# Substitutions in a nanobody designed against a DUF4242 protein

Our target is a DUF4242 domain-containing protein from Rhodobacterales.

Target sequence: MARKTFLAIHTYKSELAKKNTFESLKNTVRTDYEWADRWNFPKVQCIATWVGTDDFFFCHWEAETEEDIMTTLTENGLDENLITVAYPIIMHINKNECSGRDPYQVWADVKV

Starting nanobody, numbered sequentially rather than by an antibody scheme: QVQLQESGGGLVQAGGSLRLSCAASGSISSIRSIGWYRQAPGKLRELVAAIYKEAGTYYADSVKGRFTISRDNAKNTVYLQMNSLKAEDTAVYYCNAGTGLGLNWDYYWGQGTQVTVSS

Modelled complex:
């Protein structure tokens, strides 16, 4: 089955959870090469992360289903400090990656 | 559980070459990264070069063009070819392997091998 793009919001459960998450990552991820290698699970893969200073951060996940993401997070203990909601993404535009396609054709393909 | 055994260190004149070897044993299939760190007296341990399963090959700026990391999967051995050695390369070189995924992973270290570059 084809993998789909999801944008996940990972929200820290508390200030302590935020601190625990930061310290765990800081202590175990020494380069972005290690980060890039860490998130390739059997059914799901994290492609990118966007971390701000607030009580949440974003990740780009590839998976067949949202359930595969949530199951993988639980099985790997990532739900101890984080609440995650994943949203399926059907269109993304990056001005540096333009291809000449009609970006709104995806809405015509989605039946309501 | 991964065990790492380094070899190939020694004394060499500046401009010379050495090849370090790191033989891995134990749960080898669990290795996602393997590479070399070095630590000179009074300095912090620094990453020199590494091979990552998905992300490719890393070199520190101080060794680019002079050092080459390579892997022989049949022998479960990683090599660091060190050319054009400088006095600043004098250090204990440690092999390091990383295993696991996400937040649950471990590092394994060899005992180190001394490299001494004389002027």
């Amino acid at each position: 089955m084809a993998r789909k793009t999801f944008l996940a919001i990972h929200t820290y459960k508390s200030e302590l959870a935020k601190k625990n998450t930061f310290e765990s990552l800081k202590n175990t991820v020494r380069t972005d090469y290690e980060w890039a290698d860490r998130w390739n699970f059997p059914k799901v893969q994290c492609i990118a992360t966007w971390v701000g200073t607030d009580d949440f951060f974003f990740c780009h996940w590839e998976a067949e289903t949202e359930e595969d993401i949530m199951t993988t997070l639980t099985e790997n203990g990532l739900d101890e400090n984080l609440i995650t909601v994943a949203y399926p993404i059907i269109m993304h535009i990056n001005k540096n990656e333009c291809s000449g396609r009609d970006p709104y054709q995806v809405w015509a393909d989605v039946k309501v | 559980q991964v065990q790492l055994q380094e070899s190939g260190g020694g004394l060499v004149q500046a401009g010379g070459s050495l090849r370090l070897s790191c033989a891995a044993s134990g749960s080898i299939s669990s290795i996602r990264s393997i590479g070399w760190y070095r630590q000179a007296p009074g300095k912090l341990r620094e990453l020199v070069a590494a091979i990552y399963k998905e992300a490719g090959t890393y070199y520190a700026d101080s060794v680019k063009g002079r050092f080459t990391i390579s892997r022989d999967n049949a022998k479960n051995t990683v090599y660091l070819q060190m050319n054009s050695l400088k006095a600043e390369d004098t250090a204990v070189y440690y092999c390091n392997a990383g295993t696991g995924l996400g937040l649950n992973w471990d590092y394994y270290w060899g005992q180190g091998t001394q490299v001494t570059v004389s002027s």

Every structure and outcome here is a computed prediction, and none comes from an experiment.

## 1. Ala55 to Gly, Thr57 to Ser

We begin in the nanobody's CDR2, with the starting design as our baseline. Ala55 rests against the target's Tyr33 and hydrogen-bonds through its backbone to the target's Asp37, while Thr57 only grazes Tyr33.

The mutant comes out behind in the prediction, with no reliable binding pose. Each substitution removes a methyl group, and glycine may also loosen the loop, but we cannot tell which change matters.

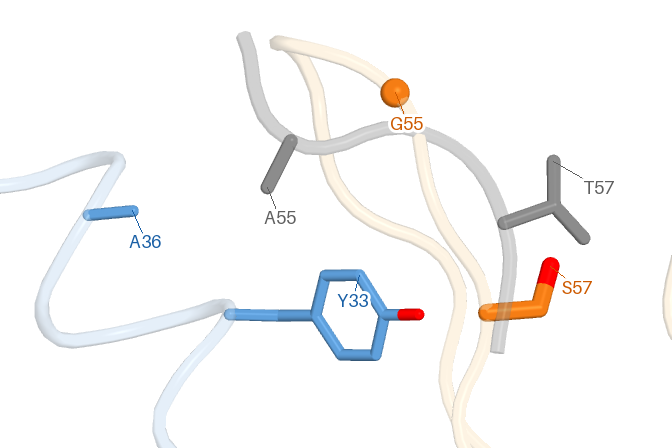
Ala55 to Gly and Thr57 to Ser near the target's Tyr33 and Ala36, with old side chains gray, new ones orange and target residues blue. Throughout, dashed lines are the polar contacts of just the one model drawn; the discussion ignores those that don't recur across predictions.

## 2. Arg32 to Tyr, Lys53 to His

Arg32, in CDR1, forms a salt bridge with the target's Asp37 and a hydrogen bond to its backbone. Lys53, in CDR2, holds the same aspartate through a backbone hydrogen bond.

This pair is predicted to be tolerated, without improving on the baseline. Tyr32 hardly reaches Asp37, and the binder's Leu103 loses the target's Trp39. His53, however, keeps the backbone bond and adds a hydrogen bond to the target's Asn40. Gains and losses may be cancelling. We leave the baseline as it is.

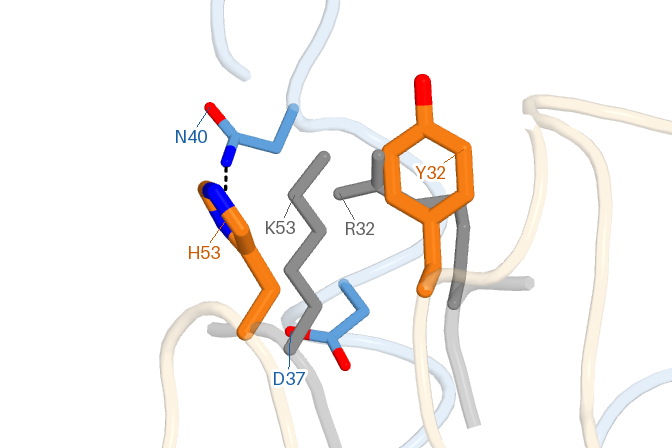
Arg32 to Tyr and Lys53 to His, with the target's Asp37 and Asn40.

## 3. Glu54 to Ser

Glu54 of CDR2 lies against the target's Asp37 and Asn40, and its backbone hydrogen-bonds to Asp37.

Serine is predicted to weaken binding, and the mutant finds no convincing pose. You might expect that taking an acid away from an aspartate would help, so perhaps glutamate's length or charge contributes something that outweighs the repulsion.

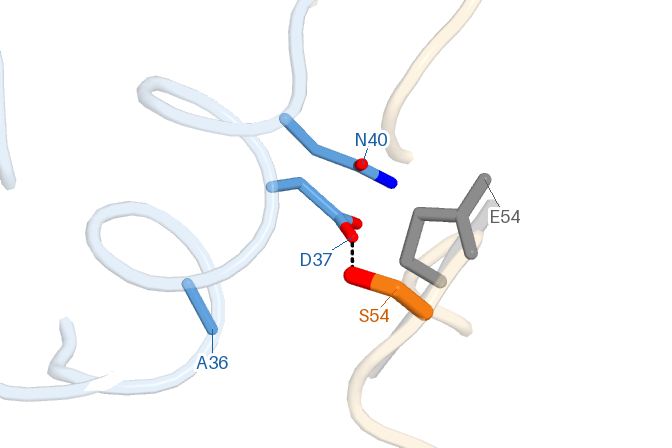
Glu54 to Ser beside the target's Ala36, Asp37 and Asn40.

## 4. Glu54 to Asn, Tyr107 to Arg

Now we change Glu54, the neighbor of the target's Asp37 and Asn40, together with Tyr107 in CDR3. That tyrosine leans on the target's Arg30 and Glu34, hydrogen-bonding to both and to the backbone of Thr28.

The combination is predicted to be damaging, and its placement on the target is uncertain. An arginine at 107 could be repelled by Arg30, but the substitution at 54 could explain the result by itself.

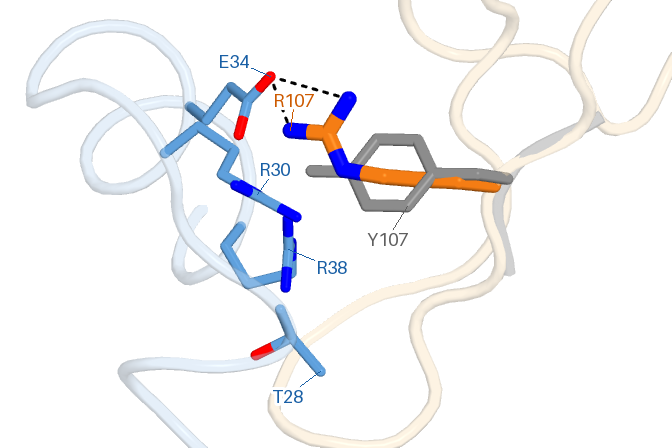
Tyr107 to Arg, with the target's Thr28, Arg30, Glu34 and Arg38.

## 5. Tyr107 to Phe

Here the binder's Tyr107, which hydrogen-bonds to the target's Thr28, Arg30 and Glu34, loses only its hydroxyl.

In the prediction, the mutant comes out level with the baseline. Phe107 sits against Thr28 and Arg30 without those hydrogen bonds. Meanwhile, the binder's Tyr52 picks up a hydrogen bond to Glu34, and its Ala55 settles against the target's Asp37. The hydroxyl seems dispensable, or at least easily compensated. We keep the tyrosine for now.

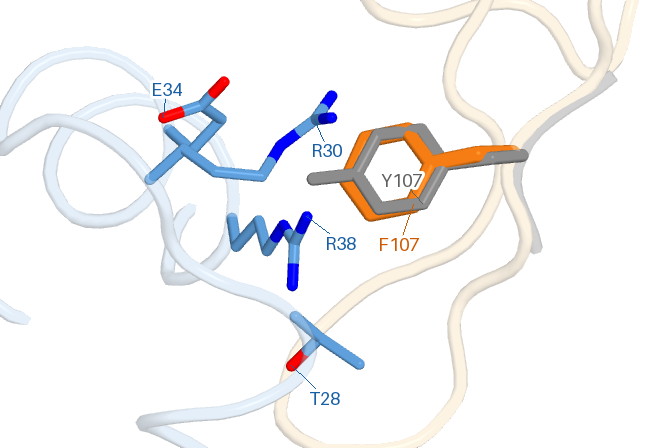
Tyr107 to Phe among the target's Thr28, Arg30, Glu34 and Arg38.

## 6. Tyr52 to Phe, Tyr107 to Gly

Tyr52, in CDR2, lies along a target helix, touching Tyr33, Glu34 and Asp37. We remove its hydroxyl, along with the whole side chain that the binder's Tyr107 presents to the target's Thr28, Arg30 and Glu34.

Together, these substitutions are predicted to weaken binding, and no dependable pose emerges. Glycine is the more drastic change, leaving nothing to meet Arg30, though this mutant alone cannot assign the blame.

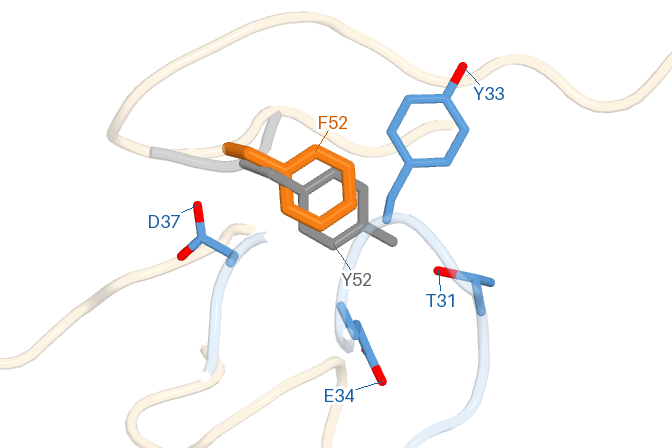
Tyr52 to Phe, with the mutant laid onto the earlier design's pose, near the target's Thr31, Tyr33, Glu34 and Asp37.

## 7. Tyr52 to Phe

What about changing only the binder's Tyr52, where it meets the target's Tyr33, Glu34 and Asp37?

Phenylalanine is predicted to be tolerated, leaving the baseline in place. It covers the same residues, so the ring appears to do the work. Looking back, that points to Gly107, alone or in combination, as the trouble in the previous mutant.

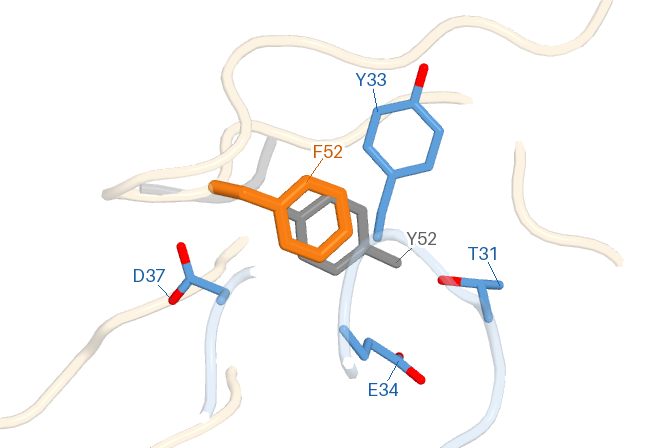
Tyr52 to Phe against the target's Thr31, Tyr33, Glu34 and Asp37.

## 8. Tyr107 to Glu

Next we put an acid in place of the binder's Tyr107, the ring that lies against the target's Arg30 and Glu34 and bonds to the Thr28 backbone.

This mutant comes out far ahead in the prediction. Glu107 forms a salt bridge with Arg30. Further along CDR3, Leu103 gains contact with the target's Ser24 and a backbone hydrogen bond to its Asn76. The binder's Ala55 trades its hydrogen bond to the target's Asp37 for close packing.

The likely lesson is that Arg30, on a target loop, is better served by an opposite charge than by an aromatic ring, even with the acidic Glu34 nearby. We carry Glu107 forward in a new baseline.

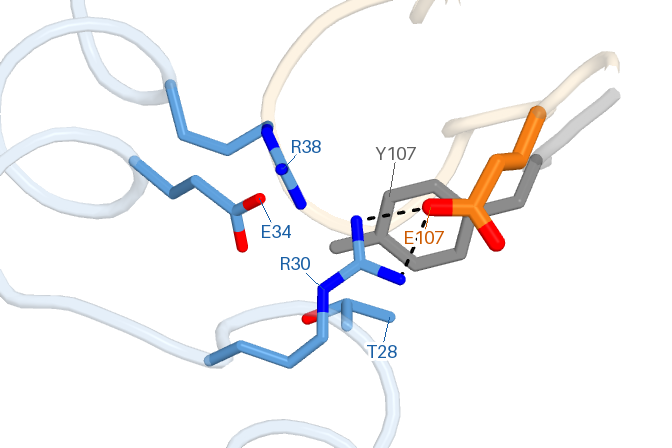
Tyr107 to Glu, with the target's Thr28, Arg30, Glu34 and Arg38.

## 9. Asn104 to Pro

In this baseline, Asn104 of CDR3 hydrogen-bonds to the target's Asn76 and to the backbone of its Glu75.

Proline is predicted to be severely damaging, and the mutant has no trustworthy pose. Proline restricts the backbone and lacks an amide hydrogen, so it may distort CDR3. That could matter more than losing the asparagine side chain.

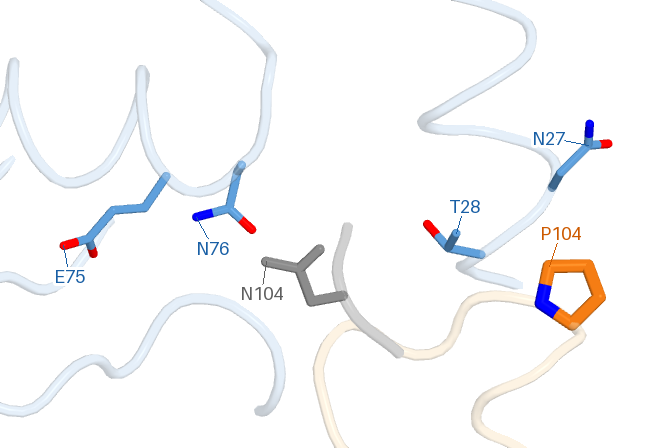
Asn104 to Pro, with the mutant laid onto the earlier design's pose, near the target's Asn27, Thr28, Glu75 and Asn76.

## 10. Tyr52 to His

We return to the binder's Tyr52, still lying across the target's Tyr33, Glu34 and Asp37, and give it a smaller, more polar ring.

The mutant falls far behind in the prediction. Yet His52 keeps those neighbors and even adds a hydrogen bond to Asp37. The losses appear over in CDR3, where Leu103 lets go of the target's Ser24, and both Leu103 and Asn104 lose their hydrogen bonds to its Asn76. The local contacts don't explain so large a drop. Since phenylalanine was tolerated earlier, a larger, more hydrophobic ring may seat the nanobody better.

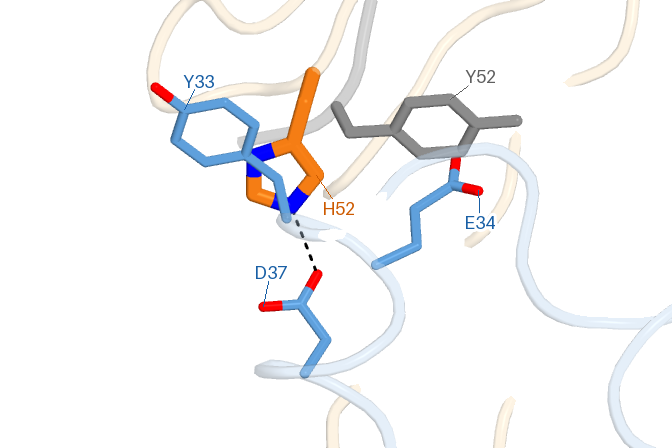
Tyr52 to His, with the old binder laid onto the new pose, beside the target's Tyr33, Glu34 and Asp37.

## 11. Glu54 to Thr

The binder's Glu54 now touches the target's Asn40 and keeps its backbone hydrogen bond to Asp37.

With threonine there, binding is predicted to weaken. Thr54 retains both interactions and adds hydrogen bonds to Asp37 and Asn40, while the framework's Tyr37 comes to rest against the target's Arg30. But the binder's Leu103 loses the target's Ser24 and Asn76. Extra hydrogen bonds in one place may not pay for a poorer fit in another.

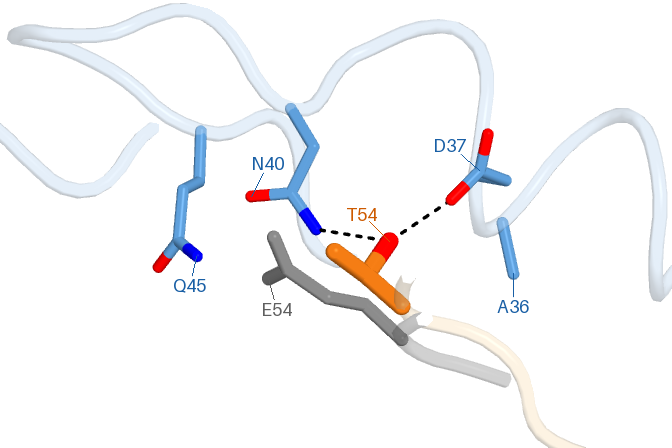
Glu54 to Thr, with the target's Ala36, Asp37, Asn40 and Gln45.

## 12. Ala55 to Leu

The binder's Ala55 nestles among Tyr33, Ala36 and Asp37 on the target helix. We swap its methyl group for a branched hydrophobic side chain.

The substitution is predicted to be damaging. Leu55 touches Ala36 and Asp37 but not Tyr33. Although the framework's Tyr37 gains a hydrogen bond to the target's Glu34, the binder's Arg32, Lys53 and Glu54 all lose hydrogen bonds to Asp37. Leucine is probably too bulky, levering the loop off the helix.

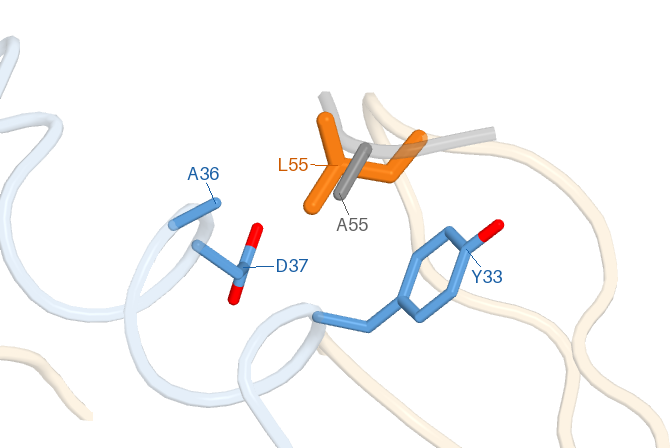
Ala55 to Leu against the target's Tyr33, Ala36 and Asp37.

## 13. Glu54 to Ser

We try serine at binder position 54 again, this time with Glu107 present. The glutamate it replaces touches the target's Asn40 and bonds through its backbone to Asp37.

Once more, the mutant comes out behind in the prediction. This time we have a pose to inspect: Ser54 keeps the backbone bond and touches both residues. In CDR3, Gly102 gains a backbone hydrogen bond to the target's Arg38, while Leu103 loses its bond to Asn76. Nothing at position 54 itself accounts for the decline.

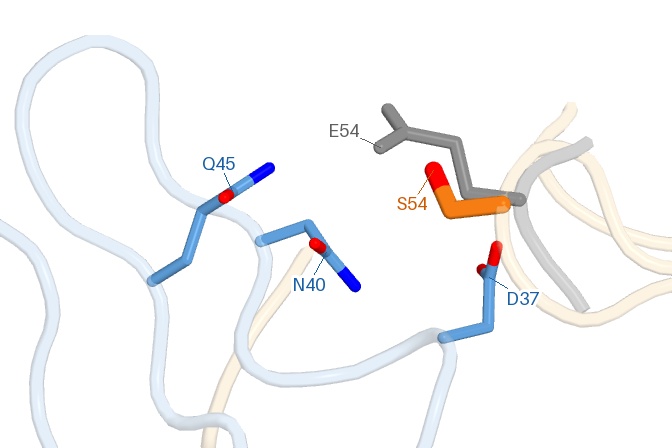
Glu54 to Ser near the target's Asp37, Asn40 and Gln45.

## 14. Leu103 to Ala

Leu103 of CDR3 reaches in among the target's Ser24, Leu25, Trp39 and Leu78, and its backbone hydrogen-bonds to Asn76.

Trimming it to alanine is predicted to weaken binding. Ala103 merely brushes Trp39, Asn76 and Leu78. This patch is largely hydrophobic, and a methyl group is probably too small to bury it.

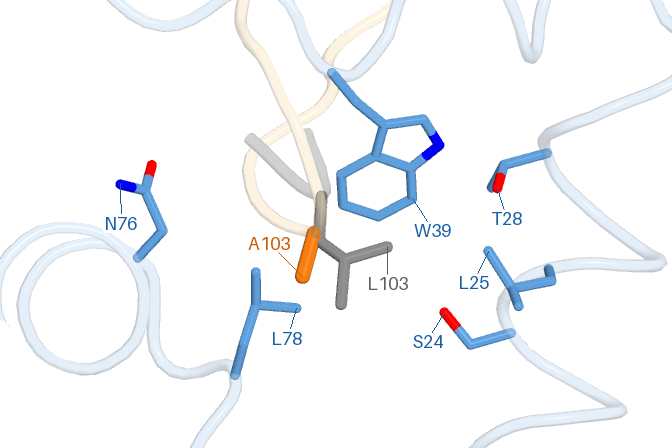
Leu103 to Ala, with the target's Ser24, Leu25, Thr28, Trp39, Asn76 and Leu78.

## 15. Glu54 to Asn

Now asparagine alone replaces the binder's Glu54, with its contact to the target's Asn40 and its backbone bond to Asp37.

The prediction puts this mutant far behind. Asn54 hydrogen-bonds to Asp37, but the backbone bonds from binder positions 53 and 54 disappear. The binder's Arg32 also loses the Asp37 backbone, and its Tyr52 no longer lies against that residue. A new backbone bond from Gly102 to the target's Arg38 does not make up for it.

Asparagine may engage the aspartate at the expense of the surrounding network. It could also have been enough to sink the fourth mutant, so Arg107 remains untested on its own.

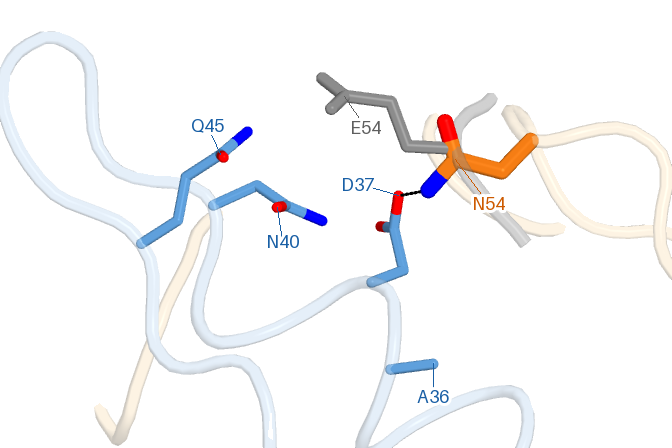
Glu54 to Asn beside the target's Ala36, Asp37, Asn40 and Gln45.

## 16. Arg32 to Leu

Back in CDR1, Arg32 holds the target's Asp37 by a salt bridge and a hydrogen bond to its backbone.

Leucine is predicted to be damaging. It only skims the target's Asp37 and Arg38, and the binder's Ala55 loses contact with Ala36 and Asp37. Losing the charge pairing is a plausible cause. Remember, though, that Tyr32 was tolerated alongside His53 on the earlier baseline, so the salt bridge looks useful rather than indispensable.

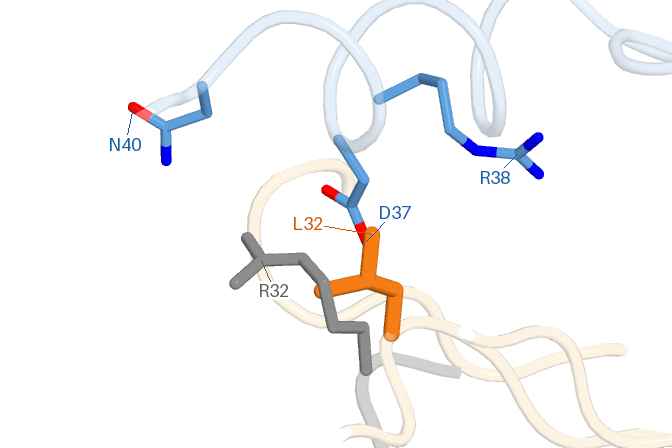
Arg32 to Leu, with the target's Asp37, Arg38 and Asn40.

## 17. Asn104 to Ile, Trp105 to Tyr

Here we change neighbors in CDR3. Asn104 hydrogen-bonds to the target's Asn76 and the Glu75 backbone, while Trp105 lies against the target's Arg38.

The pair is predicted to be advantageous, and becomes our baseline. Ile104 rests against Asn76, and Tyr105 keeps Arg38 while also reaching the target's Thr28. The binder's Leu101 gains a backbone hydrogen bond to Asn76, though Leu103 gives up the target's Ser24 and Trp39.

The loop seems to settle into a better overall fit, but we cannot credit either substitution separately. We do see that Asn104's hydrogen bonds can be spared, which supports a backbone explanation for the proline result.

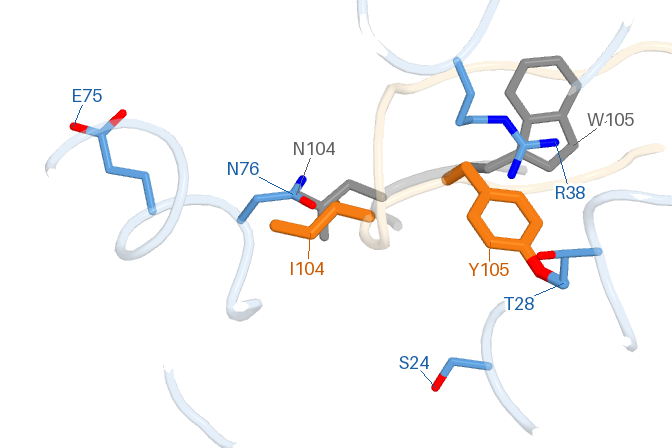
Asn104 to Ile and Trp105 to Tyr, with the target's Ser24, Thr28, Arg38, Glu75 and Asn76.

## What this target wants

Our best design carries Asn104 to Ile, Trp105 to Tyr and Tyr107 to Glu. It comes out far ahead of the start in the prediction, with moderate confidence in the modelled interface.

Final sequence: QVQLQESGGGLVQAGGSLRLSCAASGSISSIRSIGWYRQAPGKLRELVAAIYKEAGTYYADSVKGRFTISRDNAKNTVYLQMNSLKAEDTAVYYCNAGTGLGLIYDEYWGQGTQVTVSS

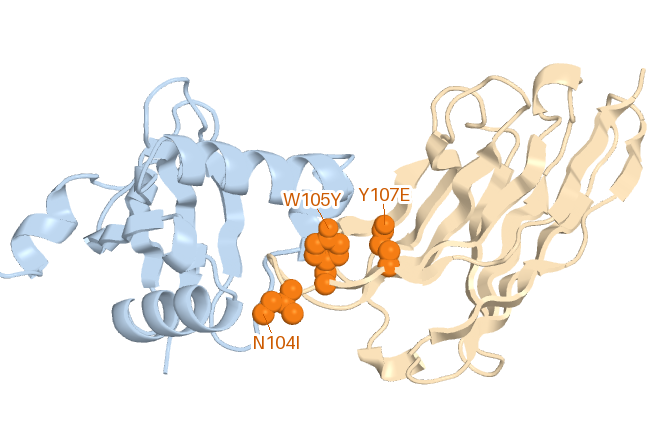
The whole final complex, with the target pale blue, the binder pale orange and the side chains that differ from the start as orange spheres.

So what do the predictions favor? First, an acid at binder position 107, paired with the target's Arg30. This is the only single substitution predicted to strengthen binding, and it does so despite sitting near the target's Glu34.

Second, they favor a close fit along the target helix from Tyr33 to Asp37. That means tyrosine or phenylalanine at binder position 52, a small alanine at 55, and intact backbone hydrogen bonds from 53 and 54 to Asp37, supported by Arg32. Glutamate beats every alternative tried at 54, though the contacts don't fully say why.

Third, they favor a CDR3 that presents a sizeable hydrophobic side chain at 103 to the target's Leu25 and Leu78. Its backbone bonds to the target's Arg38 and Asn76, and Ile104 with Tyr105 lies against Asn76, Thr28 and Arg38.

The predictions argue against histidine at binder position 52, short polar residues at 54, leucine at 32 or 55, alanine at 103, proline at 104 and probably glycine at 107. They also caution against judging a substitution by a new hydrogen bond, since several mutants gain one and still fall behind as contacts elsewhere slip away.